Interviewer: The target is an abortive phage resistance protein from Treponema, possibly just one domain of it, and the binder is a 66-residue minibinder with two helices.

Target sequence: MARRKIKTPAYKTILLVVEGETEQIYFERLKAFEKYPNLRIKPEMPKHSNIGTLLDFAKKEAKSKAYDAVWLLFDRDVLKTQNISKDILRQINDKKALAKLKINLADSFPCFEVWFLLHYCLPKQYYSSQNELIKDLCKYLPSYTKNNVWLSRNDIYKLLKNRIDNAYVNSEKLHSRNAGFDSMESTMCNVDLLMEEISSLAGDANNL

Starting design: MSEAAQRAAQLAREAYRLVVRLEALRRRREQRGEGGPDDPMDQLIDLVIDIALEFLEAYEEAQRAR

Predicted starting complex, target first:
């Protein structure tokens, strides 16, 4: 006799440890728009955050075993602009240790807005600053600014939703491109992997 | 950066993405009641994950030695 699939599946919970308000607002908008019945998405932005504080928070929460997935989101340019110790750099790059803790990274270089730009085009191989990236983004979102006022007046998730398949295609092109720069200097974005996991936890098997 | 170093950096980026996707595939198969510890597909997935993680560890060791 075939096992009856439970008609009332247990809630799944995904923790998103975010560095900034842009990331937090995007995923709060996603949560409000999608209203997944069996998935709780928890964006958390620790106070006084730097990459070391975010990592410690993610490790603590992952060890609690309270979540089906734990993701750490950060802008990789902070590795250049903050005084990051060699030990913190080692920890963030130790993929084997992170895998054992079941912590995944949705990092972006130079910044999270690479994910927004991917909805419209294949980004440049290199940006010298976040402002240079945002200038390109403004070709598609003319009024976009990285501040709470614009993000509060505009539902960034809803604006981009219809182009999300473009973002997946452009993400694959971005990562298959032979860049000539190391990963800290060439444009990159792993937010597509996070979006894939959200869909999977929500029960949408067709996204893979 | 030499061509070999550029190729290694590219492979490291792809290896991490592969690990994340294969781990997600394993979880999705388990969620659907597929596979298991004796399933040859899951054993292959785990082997590929292990190889990718070993490469990533070696790559990062080489980067730190610089």
């Amino acid at each position: 006799m075939a096992r009856r699939k439970i008609k009332t599946p247990a809630y799944k919970t995904i923790l998103l440890v975010v560095e900034g308000e842009t990331e937090q607002i995007y995923f709060e908008r996603l949560k409000a728009f999608e209203k997944y019945p069996n998935l709780r998405i928890k964006p958390e932005m620790p106070k006084h955050s730097n990459i070391g504080t975010l990592l410690d928070f993610a490790k603590k929460e992952a060890k609690s075993k309270a979540y089906d997935a734990v993701w750490l989101l950060f802008d990789r340019d902070v590795l250049k602009t903050q005084n990051i110790s060699k030990d913190i750099l080692r920890q963030i790059n130790d993929k084997k240790a992170l895998a054992k803790l079941k912590i995944n990274l949705a990092d972006s270089f130079p910044c999270f807005e690479v994910w927004f730009l991917l909805h419209y085009c294949l980004p440049k191989q290199y940006y010298s600053s976040q402002n240079e990236l945002i200038k390109d983004l403004c070709k598609y979102l003319p009024s976009y600014t990285k501040n709470n006022v614009w993000l509060s007046r505009n539902d960034i998730y809803k604006l981009l939703k219809n182009r999300i398949d473009n973002a997946y295609v452009n993400s694959e092109k971005l990562h298959s491109r032979n860049a000539g720069f190391d990963s800290m200097e060439s444009t990159m974005c792993n937010v597509d992997l996070l979006m894939e996991e959200i869909s999977s936890l929500a029960g949408d098997a067709n996204n893979l | 950066m030499s061509e070999a170093a550029q190729r290694a950096a590219q492979l490291a980026r792809e290896a991490y993405r592969l690990v994340v996707r294969l781990e997600a595939l394993r979880r999705r198969r388990e969620q659907r009641g597929e596979g298991g510890p004796d399933d040859p597909m899951d054993q292959l997935i785990d082997l590929v994950i292990d190889i990718a993680l070993e490469f990533l560890e070696a790559y990062e060791e080489a980067q730190r030695a610089r």

What does the site look like?

Designer: It is largely helical. The binder's first helix lies against the target's acidic Glu172, Asp192, Glu196 and Glu197, with hydrophobic Trp71 and Leu193 nearby. Its second helix meets the target's Lys95 and Lys96. All structures and binding changes here are computed, reflecting a model's assessment of each variant's interface rather than any measurement.

Interviewer: What does p.Ile49Tyr do to the starting design?

Designer: It is predicted to be very harmful. The binder's Ile49, in the second helix, has no consistent target contact, yet with tyrosine the model cannot place the binder reliably. The larger ring may disturb how the binder's helices fit together.

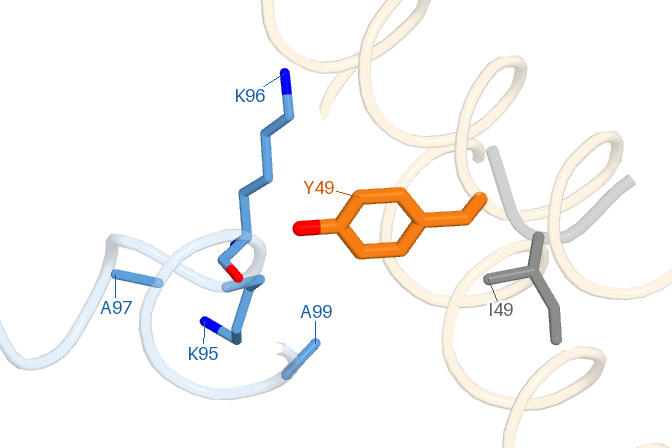
The p.Ile49Tyr variant is overlaid on the starting pose near target Lys95, Lys96 and Ala99, with the old side chain gray, the new one orange and target residues blue. Here and below, any dashes link polar atoms that lie close in one sampled model; the description keeps to bonds found in a majority of the models.

Interviewer: And p.Gln10Arg, in the first helix?

Designer: That mutation is predicted to be harmless, with no real gain. Glutamine hydrogen-bonds to the backbone of target His175, while arginine reaches target Arg177 and Asn178, hydrogen-bonding to the latter. One polar contact seems to substitute for another, and the starting design remains the current lead.

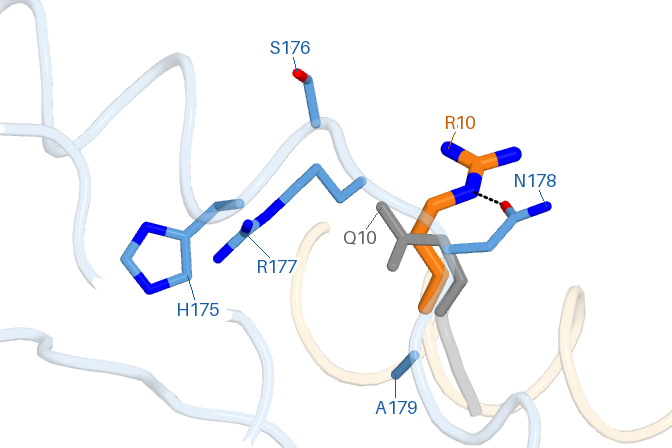
The p.Gln10Arg mutation is shown with target His175, Arg177 and Asn178.

Interviewer: How does p.Tyr16Phe fare?

Designer: Removing that hydroxyl is predicted to be severely harmful. The binder's Tyr16 rests against target Lys95 and Leu105 and hydrogen-bonds to the Leu105 backbone. Phenylalanine keeps the ring but cannot make that bond, and no dependable complex emerges, suggesting that the hydroxyl anchors the first helix.

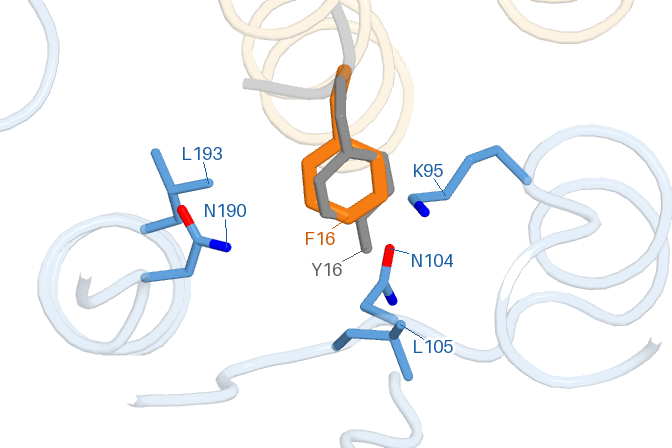
Target Lys95, Asn104 and Leu105 appear around p.Tyr16Phe.

Interviewer: What about the charge reversal p.Glu14Lys?

Designer: It is predicted to be strongly harmful. The binder's Glu14 lies against target His175, and with lysine the docking becomes uncertain. Extra positive charge on an arginine-rich helix may be unfavorable, though that contact alone doesn't explain so large an effect.

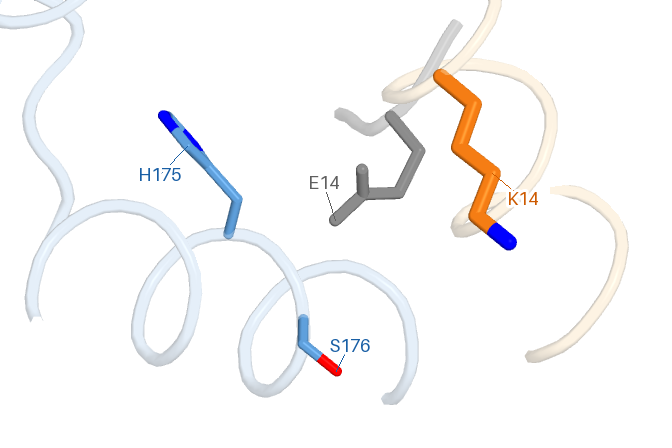
This view shows p.Glu14Lys beside target His175 and Ser176.

Interviewer: What happens with p.Arg21Ile?

Designer: This variant is predicted to be very harmful. The binder's Arg21 forms salt bridges with target Glu172, Asp192 and Glu196 and leans on Leu193. Isoleucine offers those carboxylates neither charge nor hydrogen bonds, which probably explains why the model finds no convincing binding mode.

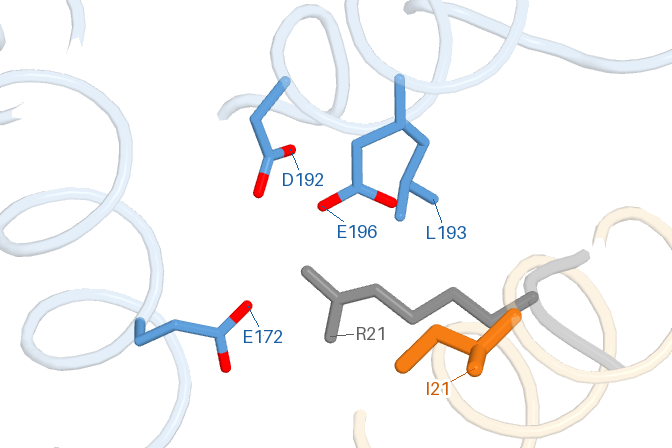
The p.Arg21Ile variant is overlaid on the starting pose by target Glu172, Asp192, Leu193 and Glu196.

Interviewer: Back in the second helix, what of p.Leu56Lys?

Designer: Lysine there is predicted to be highly harmful. The binder's Leu56 sits against target Lys95, whose long hydrocarbon stem can suit a nonpolar neighbor. The mutation would bring like charges together, a plausible reason the binder's placement becomes unreliable.

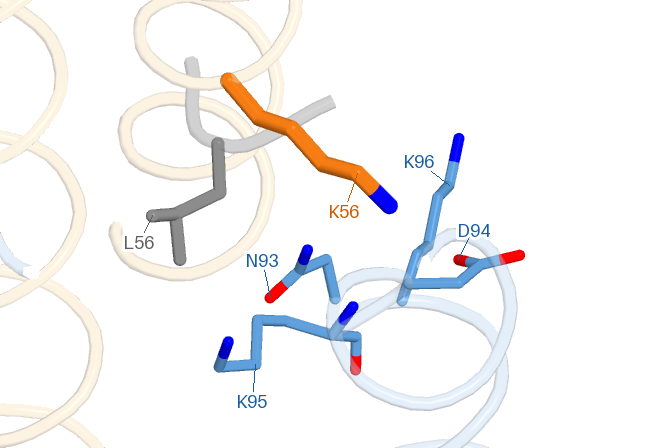
The p.Leu56Lys variant is overlaid on the starting pose near target Asn93, Lys95 and Lys96.

Interviewer: How about p.Glu23Gln?

Designer: It is predicted to be helpful, and this variant becomes the current lead. Glutamate and glutamine alike only graze target Ala99 and Asn104, so the contacts don't explain the gain. Perhaps a neutral amide is easier than a carboxylate to shield from water at the interface.

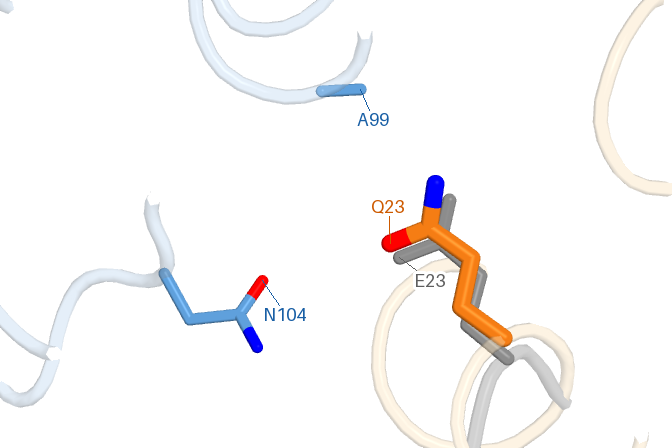
The p.Glu23Gln mutation appears with target Ala99 and Asn104.

Interviewer: With Gln23 carried forward, what does p.Val20Ile do?

Designer: That mutation is predicted to be harmful. Isoleucine touches the same target residues as valine, Trp71, Asn104 and Leu193, and the binder's Arg17 even gains a hydrogen bond to target His175. The extra carbon may crowd a space that valine already fills, so the current lead keeps Val20.

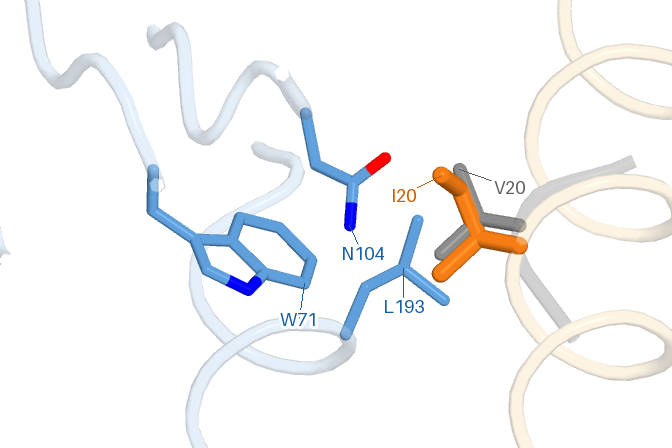
Target Trp71, Asn104 and Leu193 are drawn around p.Val20Ile.

Interviewer: And p.Gln6Phe, near the start of the first helix?

Designer: It is predicted to be harmless, leaving the current lead in place. Glutamine touches target Gly180, whereas phenylalanine meets Phe181. Meanwhile the binder's Gln10 loses its hydrogen bond to the target's His175 backbone, which may offset any benefit from the aromatic contact.

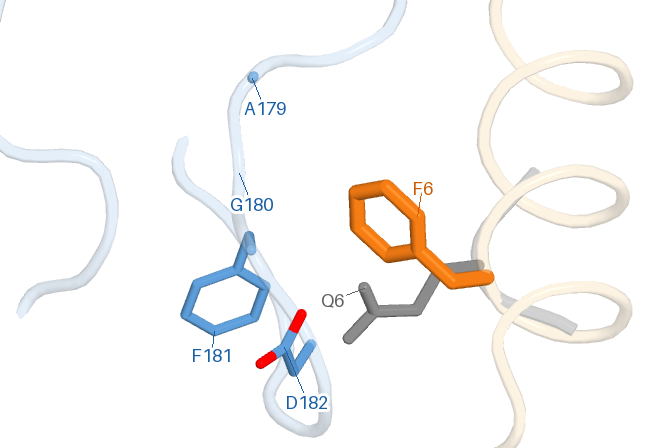
The p.Gln6Phe mutation is shown beside target Gly180 and Phe181.

Interviewer: What about p.Gln31Phe, at that helix's other end?

Designer: Phenylalanine here is predicted to be very harmful. The binder's Gln31 just brushes target Lys12 and Asp204, and the variant has no trustworthy docked arrangement. A hydrophobic ring may suit those charged neighbors poorly, but such faint contacts leave the size of the loss unexplained.

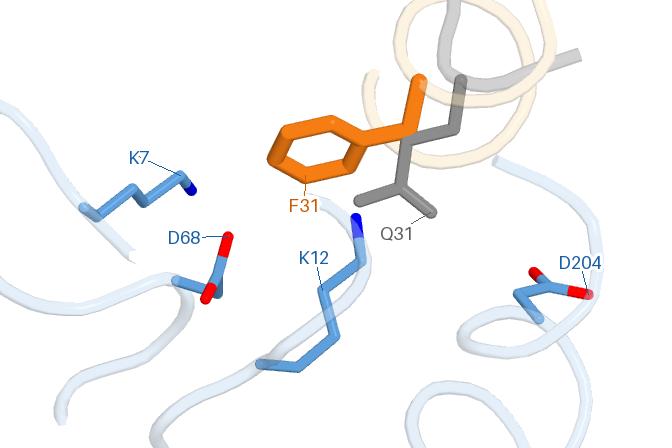
The p.Gln31Phe variant is overlaid on the current lead's pose near target Lys12 and Asp204.

Interviewer: How does p.Arg17Gln turn out?

Designer: The change is predicted to be strongly harmful. Glutamine still touches target His175 and Leu193, but loses arginine's salt bridges to Glu172 and Asp192 and its hydrogen bond to Asn190. Neighboring contacts shift too: the binder's Gln10 and Arg13 find new backbone partners, while its Tyr16 no longer nestles against target Leu105. Arginine's charge and reach appear to keep this helix seated.

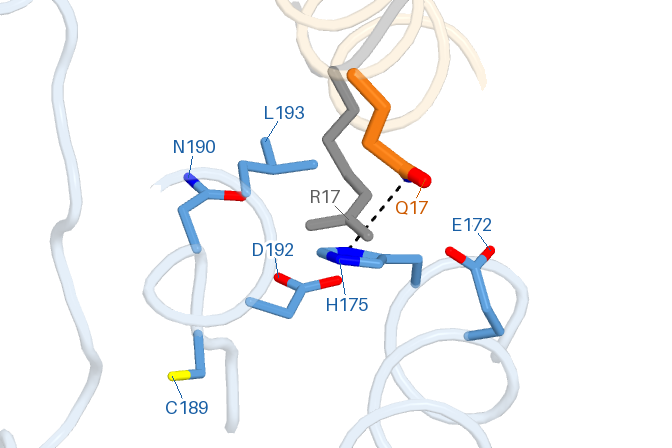
This view shows p.Arg17Gln with target Glu172, His175, Asn190, Asp192 and Leu193.

Interviewer: What comes of p.Leu53Val?

Designer: It is predicted to be severely harmful. The binder's Leu53 fits against target Lys95, Lys96 and Ala99, and with valine the model is unsure where the binder belongs. Valine is shorter and less favorable in helices, so it may both miss that surface and weaken the second helix.

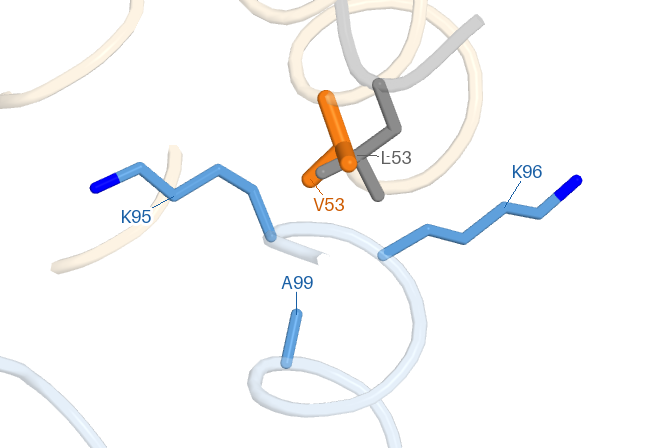
Target Lys95, Lys96 and Ala99 are shown beside p.Leu53Val.

Interviewer: And p.Arg27Val?

Designer: This mutation is predicted to be very harmful. The binder's Arg27 forms a salt bridge with target Glu197, which valine cannot do. The binder docks differently, with Val27 against target Asp68, suggesting that the charge pair helps set its position.

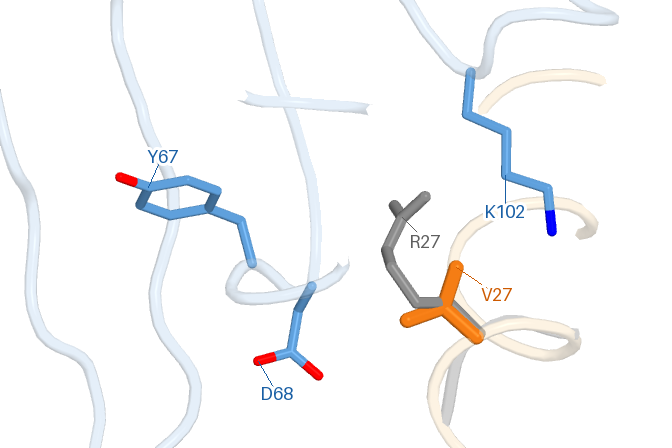
For p.Arg27Val, the previous binder is overlaid on the variant's pose near target Tyr67, Asp68 and Lys102.

Interviewer: What does p.Val20Ala do?

Designer: Alanine is predicted to be highly harmful, and no reliable complex forms in the model. Its methyl group probably leaves a gap where valine meets target Trp71, Asn104 and Leu193. Since isoleucine also does worse, this position appears to need a close match in size.

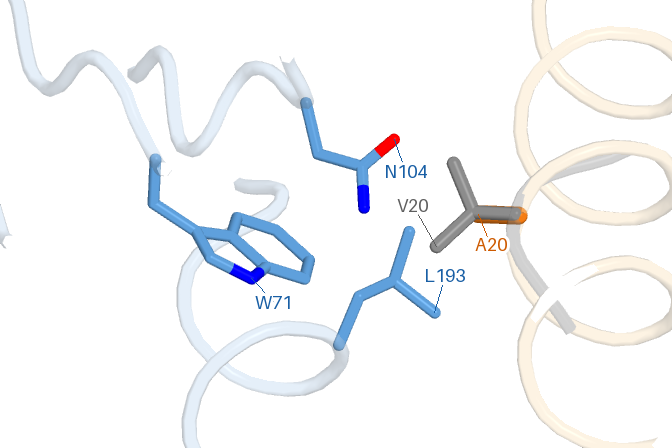
The p.Val20Ala variant is overlaid on the current lead's pose by target Trp71, Asn104 and Leu193.

Interviewer: How about p.Ala24Ile?

Designer: It is predicted to be helpful. Alanine makes no lasting target contact, while isoleucine reaches target Glu196 and Glu197, probably covering their nonpolar stems. The binder's Gln23 and Arg27 also gain hydrogen bonds to target Asn104, and its Gln31 settles against target Lys12, consistent with a snugger fit along the helix. The current lead now carries Gln23 and Ile24.

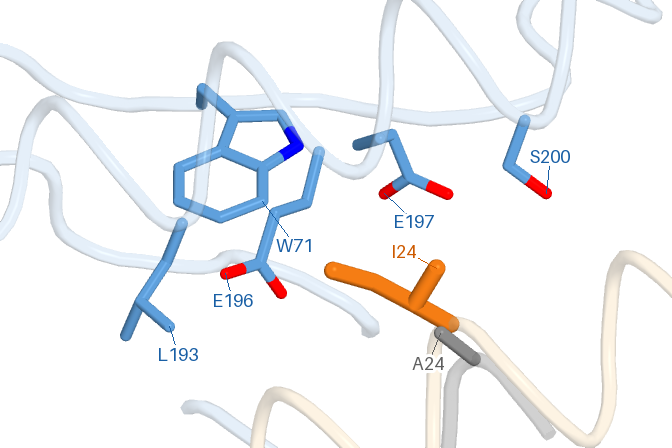
The p.Ala24Ile mutation is shown with target Leu193, Glu196 and Glu197.

Interviewer: What happens with p.Arg64Lys?

Designer: The swap is predicted to be harmless, but brings no advantage and isn't kept. The binder's Arg64 lies against target Arg90, which lysine scarcely reaches. That contact between like charges, at the end of the second helix, seems to contribute little.

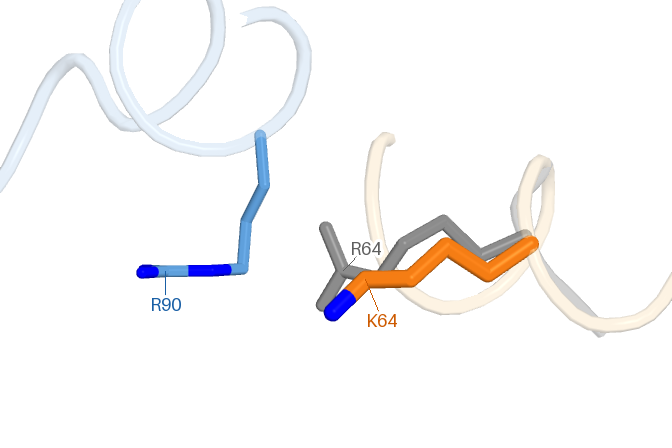
Target Arg90 appears beside p.Arg64Lys.

Interviewer: And p.Ala9Leu?

Designer: Leucine at that position is predicted to be very harmful. The binder's Ala9 has no regular partner on the target, yet the variant cannot be docked with any certainty. The bulkier side chain may crowd the nearby target loop or the binder's own core, though the contacts don't settle the cause.

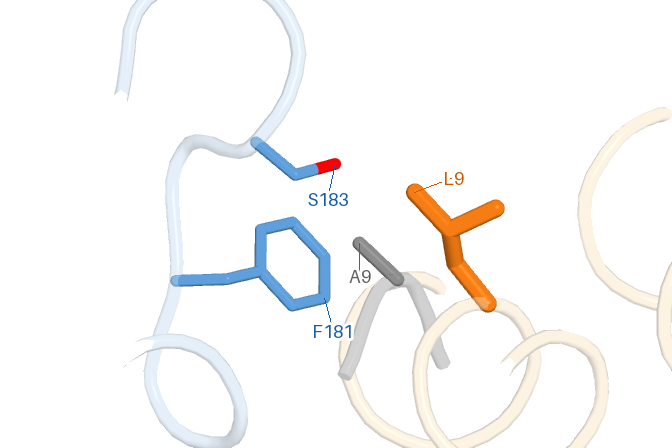
This view shows p.Ala9Leu near target Phe181 and Ser183.

Interviewer: What about p.Asp46Glu?

Designer: It is predicted to be harmless, and the current lead stands. Neither acid, on the second helix, keeps contact with the target. Elsewhere the binder's Gln6 picks up target Phe181 and its Arg27 loses the hydrogen bond to target Asn104, with no clear net effect.

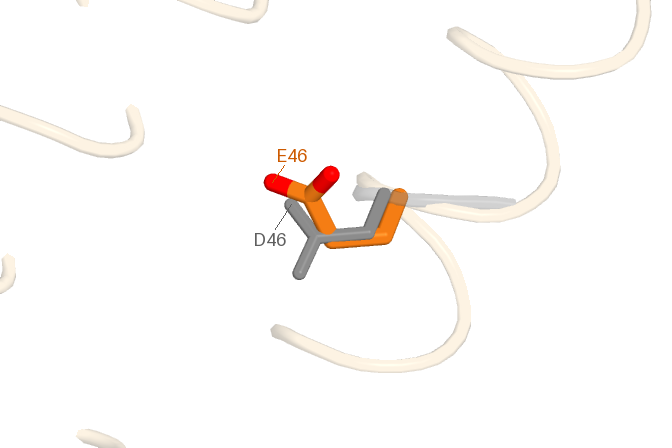
The p.Asp46Glu mutation is shown with no target residue close enough to draw.

Interviewer: Which design comes out best overall?

Designer: The one combining p.Glu23Gln and p.Ala24Ile. It is predicted to bind better than the starting design, and the model is confident in its interface.

Final design: MSEAAQRAAQLAREAYRLVVRLQILRRRREQRGEGGPDDPMDQLIDLVIDIALEFLEAYEEAQRAR

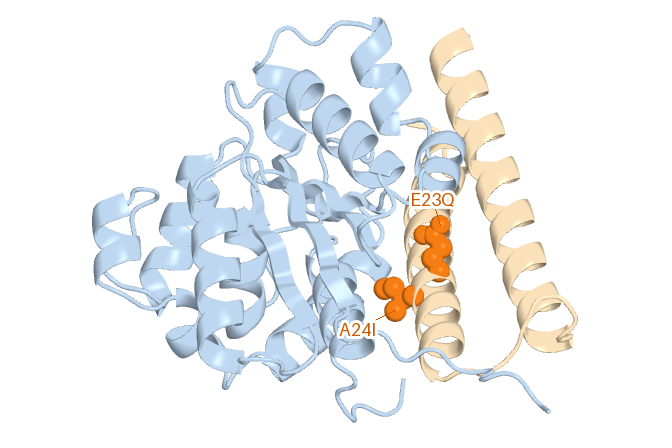
The whole final complex is shown with the target pale blue, the binder pale orange and the side chains of p.Glu23Gln and p.Ala24Ile as orange spheres.

Interviewer: So what does this target want from a binder?

Designer: The predictions favor a first helix with arginines at 17, 21 and 27 facing the target's acidic Glu172, Asp192, Glu196 and Glu197. They also favor the binder's Tyr16, whose hydroxyl can bond to the target's Leu105 backbone, and a valine-sized residue at 20 against target Trp71 and Leu193. Neutral glutamine at 23 suits target Asn104, and isoleucine at 24 extends the contact surface. On the second helix, leucines at 53 and 56 suit the surface around target Lys95.

Binder positions 6, 10, 46 and 64 tolerate the substitutions tried. The predictions argue against removing those key arginines or the tyrosine hydroxyl, resizing Val20, shortening Leu53, or putting lysine at 14 or 56. Bulkier side chains at 9, 31 and 49 are also disfavored, so a position with little target contact is not necessarily free space.